Reading a designed minibinder against a CBS domain, swap by swap

The target is a bacterial CBS domain-containing protein, and the binder is a minibinder, a small helical protein.

Target sequence: MRIADILRKKGSHVITIQPQKTVWDAIQTLNEHKIGAAVVTDADGRVVGIISERDILQAAAKQRESIKDLSIADIMTTDLIIGVADDRLDYVMGVMTQNRIRHLPVMEKEELVGIVSIGDVVNANVQQTEFENRRLKDYIHGVTR

Starting binder sequence: EDEEKFNILIDALYIIYQYFIKHGYYNEENADEVFVEVQEKEGLSEEAAEIIKQFPKLFSSLLLLAYEQQ

Predicted starting complex, target first:
Amino acid sequence: MRIADILRKKGSHVITIQPQKTVWDAIQTLNEHKIGAAVVTDADGRVVGIISERDILQAAAKQRESIKDLSIADIMTTDLIIGVADDRLDYVMGVMTQNRIRHLPVMEKEELVGIVSIGDVVNANVQQTEFENRRLKDYIHGVTR
Amino acid sequence: EDEEKFNILIDALYIIYQYFIKHGYYNEENADEVFVEVQEKEGLSEEAAEIIKQFPKLFSSLLLLAYEQQ
């Protein structure tokens, strides 16, 4: 399976937000779209980060008194690795776990086409393993008829 | 009004996070019990509880984050 397979199931609409927006703006955007993270793009559309519920909650825990004065840029994840639609999920899982990345922006021909989470990748691998186990069960039952 | 709601939400998330870090195990099946317990022991207002309920995904993420820190 490849990143493209996940994006096909999730749909094509990519939620973005600008880095100068407030933490409150991020909370509302994530809640409105029922998502855990959004890609942060500058005025030119360049990917500059990812803002997640985890980023917001960690800021609330550490900087509660100042959080209303913070922008998305102040708390967003900037240690990014970029994926492409043809990347295999087993490769992506390795990269994300080794580099401790929870979200991966996906680009195609310099265009942002999606975002995948480590949860998306894990879910896809579980489904593939279940498919392979079912084929093994069918073989075993056929032999033991 | 939005600024007030934001401040109430942040304060509530902080109180719940600190309570869970200090006192224990989270189970999503027990989320309503966590709300009641925090309201009784930490003085979380009904207004704050109602505001958090408007952000159920964020609340679930908070409990998961607190669990990871244990």
């Amino acid at each position: 399976m490849r990143i493209a397979d996940i994006l096909r199931k999730k749909g094509s609409h990519v939620i973005t937000i600008q880095p100068q927006k407030t933490v409150w703006d991020a909370i509302q955007t994530l809640n409105e779209h029922k998502i855990g993270a959004a890609v942060v793009t500058d005025a030119d559309g360049r990917v500059v980060g990812i803002i997640s519920e985890r980023d917001i909650l960690q800021a609330a825990a550490k900087q509660r008194e100042s959080i209303k004065d913070l922008s998305i840029a102040d708390i967003m994840t900037t240690d990014l690795i970029i994926g492409v639609a043809d990347d295999r999920l087993d490769y992506v899982m390795g990269v994300m776990t080794q580099n401790r990345i929870r979200h991966l922006p996906v680009m195609e021909k310099e265009e942002l086409v999606g975002i995948v989470s480590i949860g998306d990748v894990v879910n896809a691998n579980v489904q593939q393993t279940e498919f392979e186990n079912r084929r093994l069960k069918d073989y075993i039952h056929g032999v033991t008829r | 009004e939005d600024e007030e709601k934001f401040n109430i939400l942040i304060d509530a998330l902080y109180i719940i996070y600190q309570y869970f870090i200090k006192h224990g195990y989270y189970n999503e099946e027990n989320a309503d019990e966590v709300f009641v317990e925090v309201q009784e022991k930490e003085g979380l207002s009904e207004e704050a509880a109602e505001i958090i309920k408007q952000f159920p995904k964020l609340f679930s993420s908070l409990l998961l984050l607190a669990y990871e820190q244990q």

Every structure and every change in binding here is predicted, not measured.

Let's look at the site first. On the target, helix residues V23, W24, I27, L57, A60, A61 and I67 offer a largely greasy surface. Charged residues sit among them: E53, R54, R64 and K68. A loop adds K34, I35 and G36.

The starting binder covers this with two helices. On helix 1, binder F6 reaches target V23, W24, I27, I67 and K68, while binder L9, I10, L13, Y14 and Y17 continue along the surface. On helix 4, binder K57, L58, S61, L62, L65 and E68 run past target E53, L57 and R54. Binder F55, in the loop just before helix 4, touches target W24, I27 and N31.

Each mutant below is compared with the working design, the best binder so far. As the swaps are named, make your guess.

1. The first mutant carries N7R, Q54L and L65I. After these swaps, the binder is predicted to show rough parity in affinity with the working design, which stays as it is. Binder N7, on helix 1, only grazes target K68, and R7 finds no lasting partner. At position 54 the bond to target N31 comes from the binder's backbone, so it survives the change of side chain. On helix 4, I65 keeps target R54 and L57 but lets go of Q58. Isoleucine is about as large and greasy as leucine, which may be why little changes.

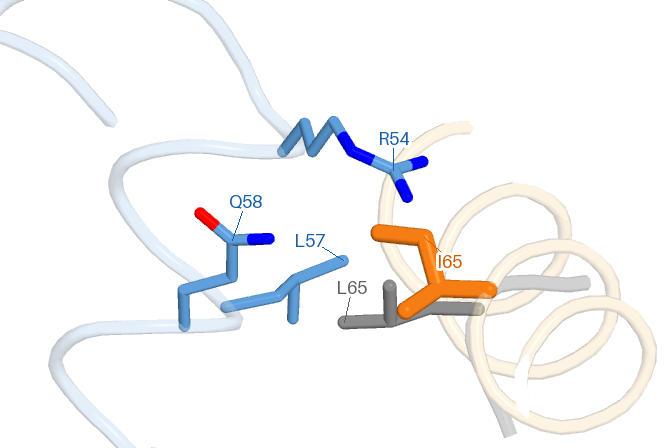
The L65I swap beside target R54, L57 and Q58, with the old side chain in gray, the new one in orange and the target's residues in blue. In every panel, a dashed line is a polar contact in that particular model; the text goes by what most predictions agree on, which may be fewer bonds.

2. Next come F6S, K57E and E68D. With these swaps, the overall complex seems much more loosely bound in the prediction, and the working design stays. The model offers no trustworthy pose, so we reason from what was there. Binder F6 fills the greasy patch around target W24 and I27, and binder K57 pairs with target E53. Serine is small and polar, and glutamate would set a negative charge near another, so either could plausibly hurt. E68D keeps its charge, facing target R54, on a shorter side chain. The trio can't be separated.

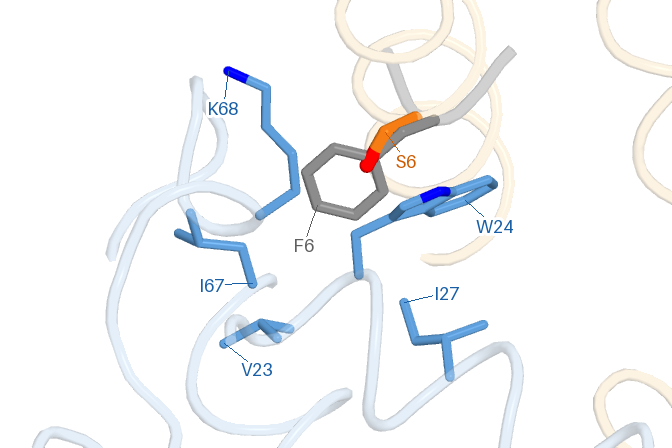
The F6S swap, with target V23, W24, I27, I67 and K68 drawn.

3. Here we test F6M, L13S and L58Q. This binder is predicted to bind far more weakly than the working design, which is kept. Again there is no reliable pose. In the working design, binder F6 sits on the W24 patch, binder L13 touches target L57, and binder L58 lies against target E53 and L57. Two of the swaps put polar side chains where greasy ones were, a likely cost. Methionine stays greasy but loses the aromatic ring, and its own share is unknown.

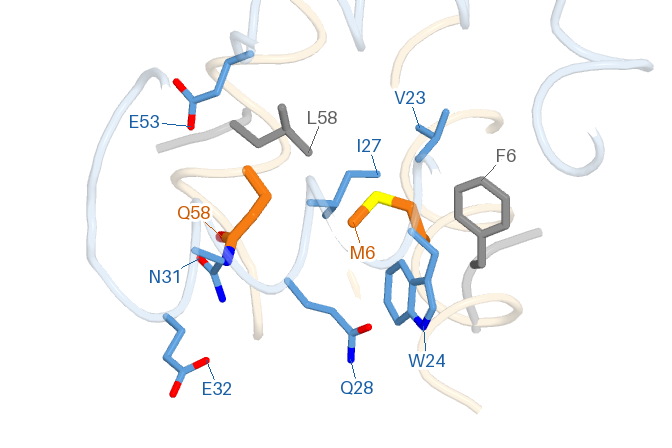
The F6M and L58Q swaps laid onto the earlier design's pose, with target V23, W24, I27, Q28, N31, E32 and E53 drawn.

4. K5F, F6W and N7K: a far worse binder, by prediction, so nothing carries forward. All three sit on helix 1. Binder W6 holds target W24 and I27 and picks up Q28, but loses V23, I67 and K68. F5 gives up the contact K5 had with target W24, and K7 finds no steady partner. The disturbance spreads: binder L9 leaves target I27, F55 leaves W24, and the backbone bond from Q54 to N31 is gone, though I10 now reaches W24. Perhaps tryptophan is simply too big for the space phenylalanine fills.

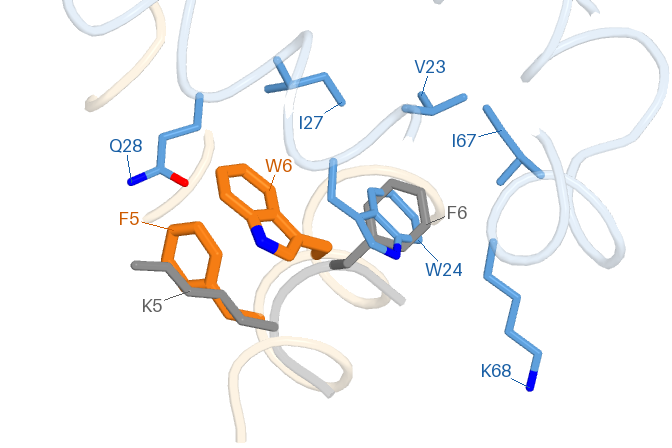
The F6W and K5F swaps, with target V23, W24, I27, Q28, I67 and K68 drawn.

5. Now E3K with L58F. This variant of the binder loses affinity in the prediction, plainly though not drastically, and the working design stands. On helix 4, F58 touches more of the target than L58 did, adding I27, L30 and I56 to E53 and L57. But the backbone bond to target E53 disappears, and binder F6 loses target I67. At position 3, lysine has no steady contact, while neighboring N7 gains K68. The larger ring may fill one spot at its neighbors' expense, so more contact at one position need not mean a better binder.

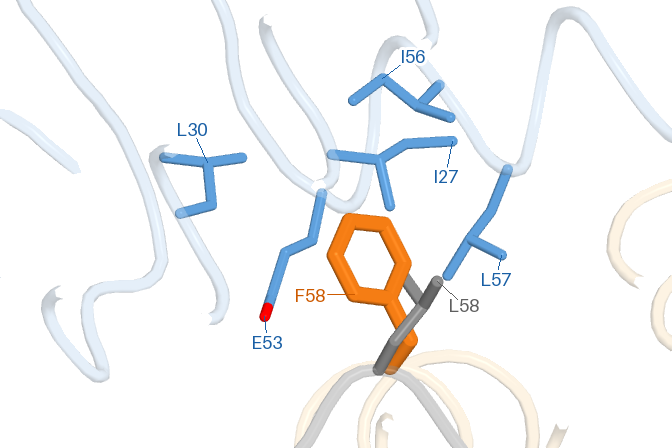
The L58F swap, with target I27, L30, E53, I56 and L57 drawn.

6. The swaps are D2N and L58Q. After them, the binder is expected to show a large loss in affinity relative to the working design, which remains. No dependable pose comes back. D2, near the start of helix 1, rests against target W24, and asparagine removes its charge. L58 lies against target L57, where glutamine brings a polar group to a greasy neighbor. That mismatch is a reasonable suspect, but D2N came along too.

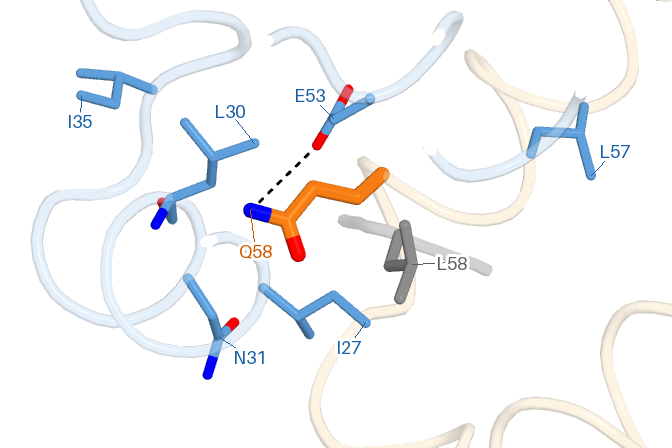
The L58Q swap, with target I27, L30, N31, I35, E53 and L57 drawn.

7. This mutant has D2E and L65F. With these swaps, the overall complex seems more tightly bound in the prediction, and both are carried forward. E2 now hydrogen-bonds to target W24, where D2 only rested against it. F65 touches the same target residues as L65 did: R54, L57 and Q58. A larger aromatic side chain may cover that spot more fully, but the pair arrived together, so neither takes the credit.

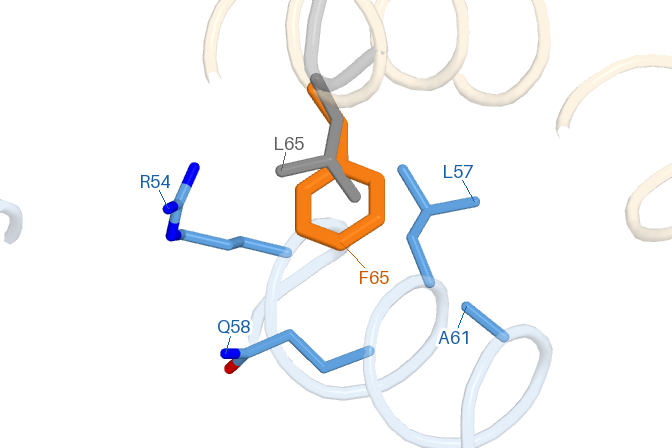
The L65F swap, with target R54, L57, Q58 and A61 drawn.

8. E2D returns position 2 to its starting residue, and F55Y joins it. This binder is predicted to bind about as strongly as the working design, which keeps E2 and F55. D2 merely brushes target W24, without the hydrogen bond. Y55 keeps F55's contacts with target W24, I27 and N31 and adds a hydrogen bond to Q28. Tyrosine keeps the aromatic ring, which may be why it is tolerated. One swap could also be masking the other.

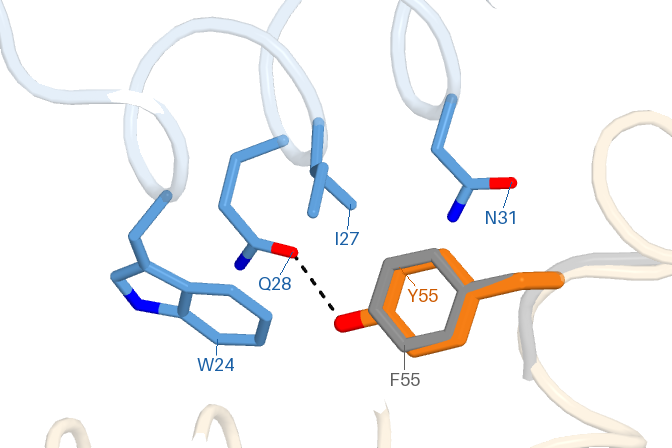
The F55Y swap, with target W24, I27, Q28 and N31 drawn.

9. N30Y, K57R and Y67K: about no change in predicted binding, and none is kept. Positions 30 and 67 have no steady target contact before or after. The action is at 57, where arginine keeps the salt bridge with target E53, adds G36, and hydrogen-bonds to the backbone of I35. Against that, binder L58 loses its backbone bond to E53 and F6 loses I67, while N7 gains K68. These gains and losses may roughly cancel.

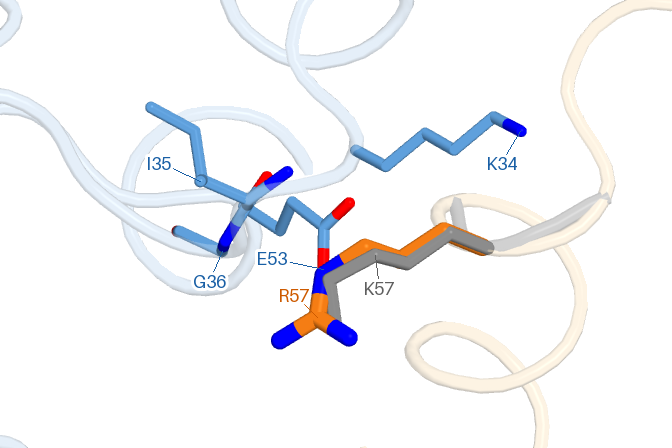
The K57R swap, with target K34, I35, G36 and E53 drawn.

10. We move to I10L and L62I. This variant of the binder loses affinity in the prediction, a plain step down, and the working design holds. On helix 1, L10 keeps target I67 but trades A60 for R64. On helix 4, I62 still touches L57. The losses lie nearby: binder L13 leaves target L57, and Y14 leaves A61 and R64. Leucine and isoleucine match in size and greasiness but differ in shape, which may be enough to upset a close fit.

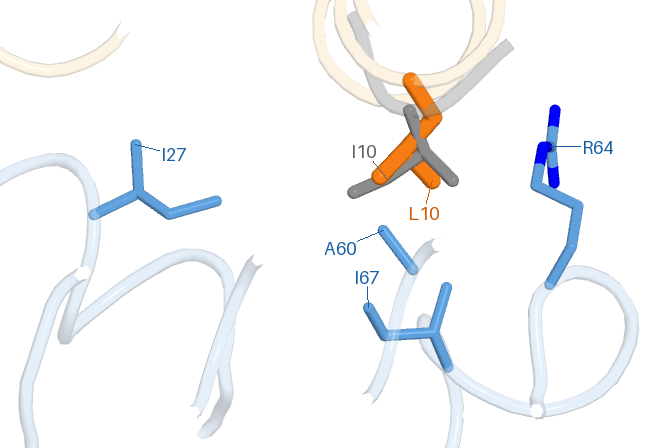
The I10L swap, with target I27, A60, R64 and I67 drawn.

11. The swaps are E2Q and L13E, both on helix 1. After them, the binder is predicted to show a large loss in affinity relative to the working design, which is unchanged. No pose can be relied on. Before the swaps, E2 hydrogen-bonds to target W24 and L13 sits on target L57. A charged glutamate against greasy L57 is a likely problem, though the loss of charge at position 2 may contribute.

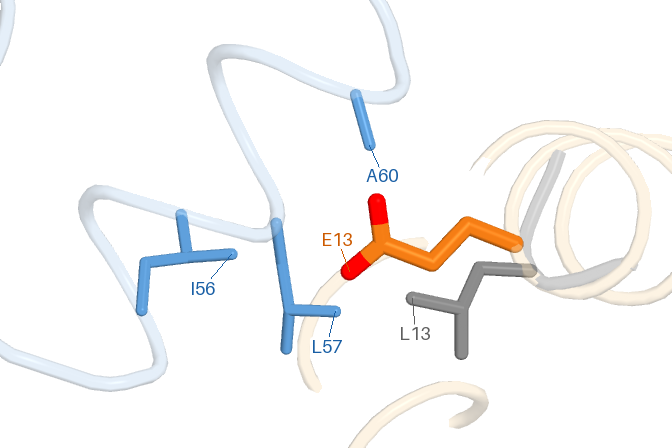
The L13E swap laid onto the earlier design's pose, with target I56, L57 and A60 drawn.

12. L62F and F65L trade ring for chain, and chain for ring, on helix 4. With both, the overall complex seems far more loosely bound in the prediction, so neither is kept. F62 still touches target L57. L65 keeps L57 and Q58 but loses R54, and binder K57 loses its salt bridge with target E53. Leucine at 65 served the starting design, so the bulkier ring at 62 may be the larger problem. No mutant tests it alone.

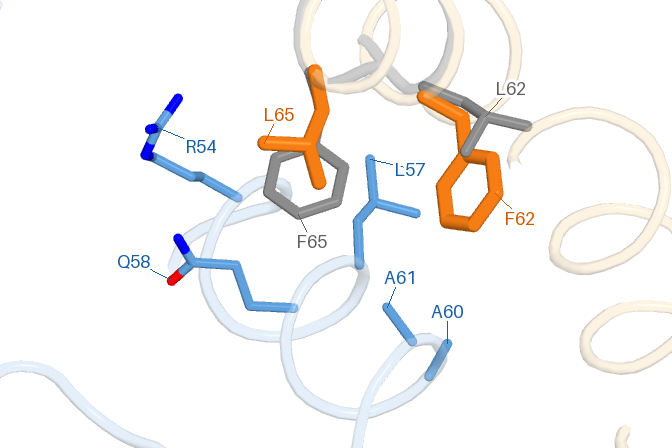
The F65L and L62F swaps, with target R54, L57, Q58, A60 and A61 drawn.

13. Here we have I10M, D11Q and F55V. This binder is predicted to bind about as strongly as the working design, which stays put. M10 contacts target A59 and A60 but not I67. Q11 gives up the salt bridge with R64 and only skims R64 and E65. V55 keeps N31 but drops W24 and I27. Elsewhere, binder F6 loses I67 and K68, E2 exchanges its hydrogen bond to W24 for simple contact and nears D25, and E3 nears D69, like charges in both cases. On contacts alone we'd expect a loss; they don't explain the parity.

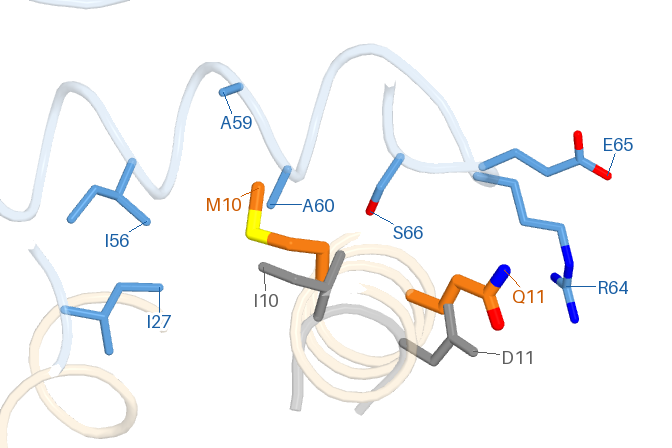
The I10M and D11Q swaps, with target I27, I56, A59, A60, R64, E65 and S66 drawn.

14. F6Y, L9S and Y17H, all on helix 1: a far worse binder, by prediction, and the working design remains. The model finds no convincing pose. F6 covers the W24 patch, L9 touches target I27, and Y17 touches target A61. Each swap makes its position more polar, which probably suits this greasy stretch poorly. Which one does most harm stays open.

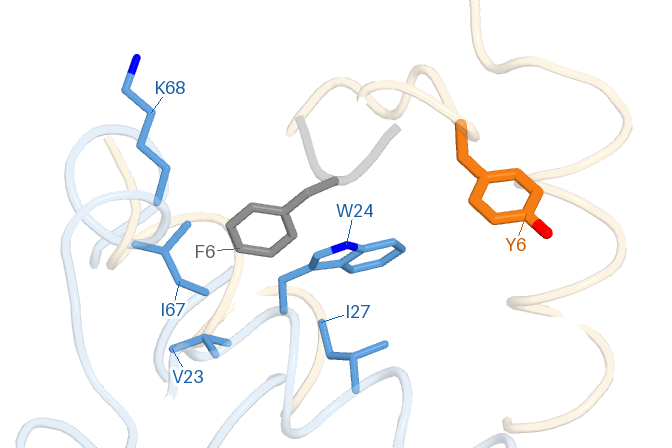
The F6Y swap laid onto the earlier design's pose, with target V23, W24, I27, I67 and K68 drawn.

15. This mutant combines E1S, F35L and K57R. The variant gains affinity in the prediction, and all three swaps go forward. Positions 1 and 35 have no steady target contact before or after. R57 keeps the salt bridge with target E53, touches I35 and G36, and hydrogen-bonds to the backbone of I35. Binder E2 adds a hydrogen bond to target Q28, while I10 lets go of A60. Arginine's extra bonding may help, but K57R only reached parity in other company, so the credit stays shared.

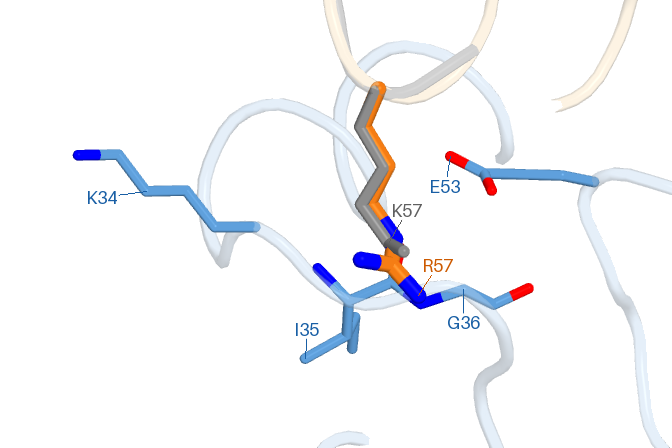
The K57R swap, with target K34, I35, G36 and E53 drawn.

16. Now E2K, L13R and F65H. After these swaps, the binder is expected to show a large loss in affinity relative to the working design, which is retained. There is no pose to trust. E2 had hydrogen bonds to target W24 and Q28, L13 sat on L57, and F65 covered R54, L57 and Q58. Arginine at 13 sets a charge against greasy L57, a plausible cause. The other two also change the chemistry sharply, so the blame can't be divided.

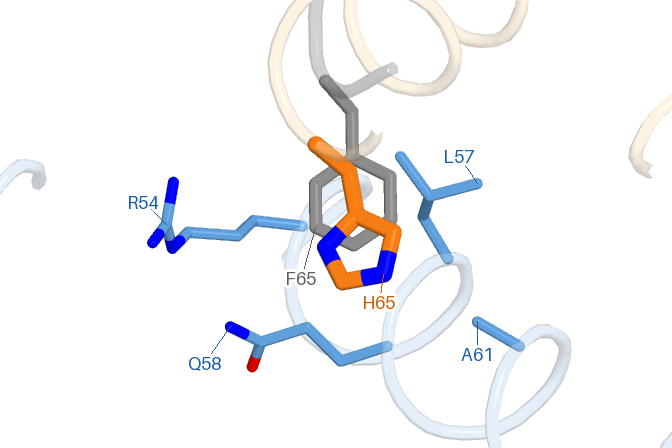
The F65H swap, with target R54, L57, Q58 and A61 drawn.

17. The swaps are F20I, E28P and L63F. With them, the overall complex seems more tightly bound in the prediction, and all three are carried forward. None of these positions steadily touches the target, before or after. Yet contacts shift elsewhere: binder I10 regains target A60, L58 reaches I27, and F65 reaches A61. The swaps may act through the binder's own fold, but the contacts can't show that.

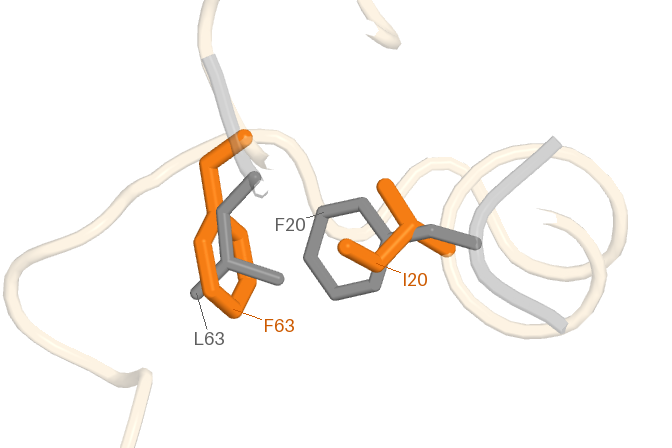
The F20I and L63F swaps, with no target residue close enough to be drawn.

18. Next, K5I, S61D and F65P. This binder is predicted to bind more weakly than the working design, which stands. I5 keeps its contact with target W24. D61 loses S61's hydrogen bond to target E53 and leaves two negative charges close together, an expected penalty. P65 only brushes R54, abandoning L57, Q58 and A61. Binder E68 also loses its salt bridge with R54, E2 loses its bond to Q28, and R57 swaps G36 for K34.

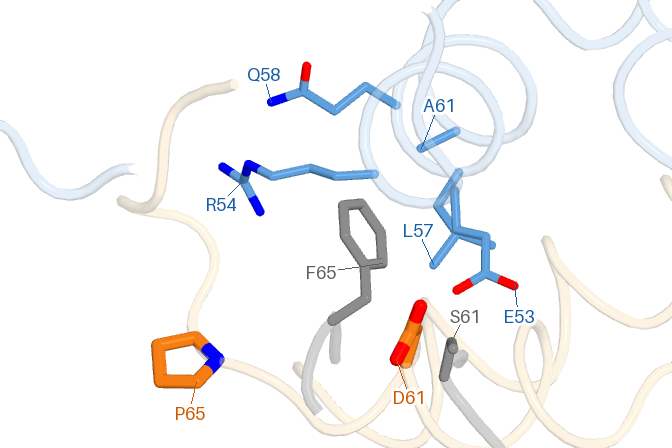
The S61D and F65P swaps, with target E53, R54, L57, Q58 and A61 drawn.

19. L9D, Y14W and F55E: a far worse binder, by prediction, and nothing is kept. No dependable pose emerges. L9 touches target I27, Y14 touches A61 and R64, and F55 touches W24, I27 and N31. Two of the swaps put negative charge on greasy contacts, the likeliest trouble. Y14W keeps an aromatic ring, and its effect can't be read here.

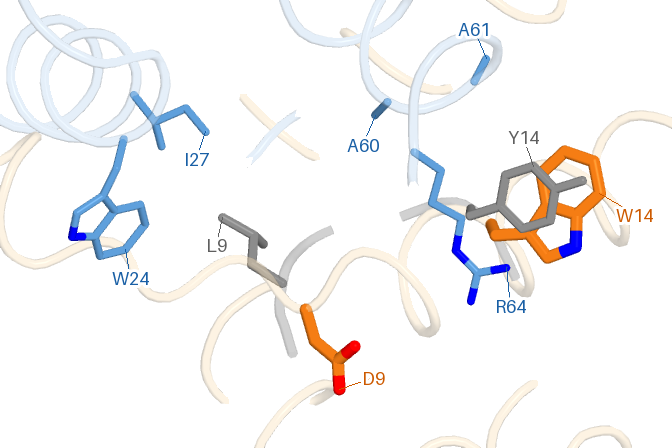
The Y14W and L9D swaps laid onto the earlier design's pose, with target W24, I27, A60, A61 and R64 drawn.

So the best design overall is the one built by the seventeenth mutant. It is predicted to bind far better than the start, and it differs by E1S, D2E, F20I, E28P, F35L, K57R, L63F and L65F.

Final binder sequence: SEEEKFNILIDALYIIYQYIIKHGYYNPENADEVLVEVQEKEGLSEEAAEIIKQFPRLFSSLFLFAYEQQ

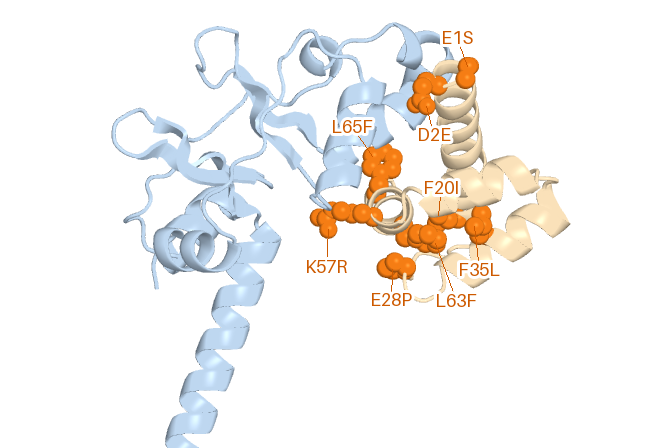
The whole final complex, with the target in pale blue, the binder in pale orange and the side chains that differ from the start as orange spheres.

What does this target want from a binder? The predictions favor a greasy core with well-placed charges around it.

On helix 1, keep phenylalanine at 6, over target V23, W24, I27 and I67. Serine, methionine, tryptophan and tyrosine all appear in far worse mutants, though never alone. Keep leucine at 9 and 13, facing target I27 and L57; the polar or charged replacements tried there all accompany large losses. Position 10 wants a greasy side chain, and methionine seems tolerated.

On helix 4, leucine at 58 looks best, since both phenylalanine and glutamine come with losses. Leucine at 62 is also the safer choice. Position 65 favors phenylalanine over target R54, L57, Q58 and A61; avoid histidine and proline. At 55, in the loop, tyrosine and even valine hold parity, while glutamate comes with a large loss.

For charges, a positive side chain at 57 suits target E53, and arginine can also bond to the backbone of I35. Keep serine at 61, because an acid there faces E53. An acid at 2 is favored, with aspartate and glutamate both workable. The salt bridge from binder D11 to target R64 may be dispensable, since one mutant loses it and still holds parity.

Finally, look beyond the interface. Swaps at 20, 28 and 63 come with a predicted gain without touching the target. Most of these lessons rest on swaps made together, so treat them as strong hints and test them one at a time.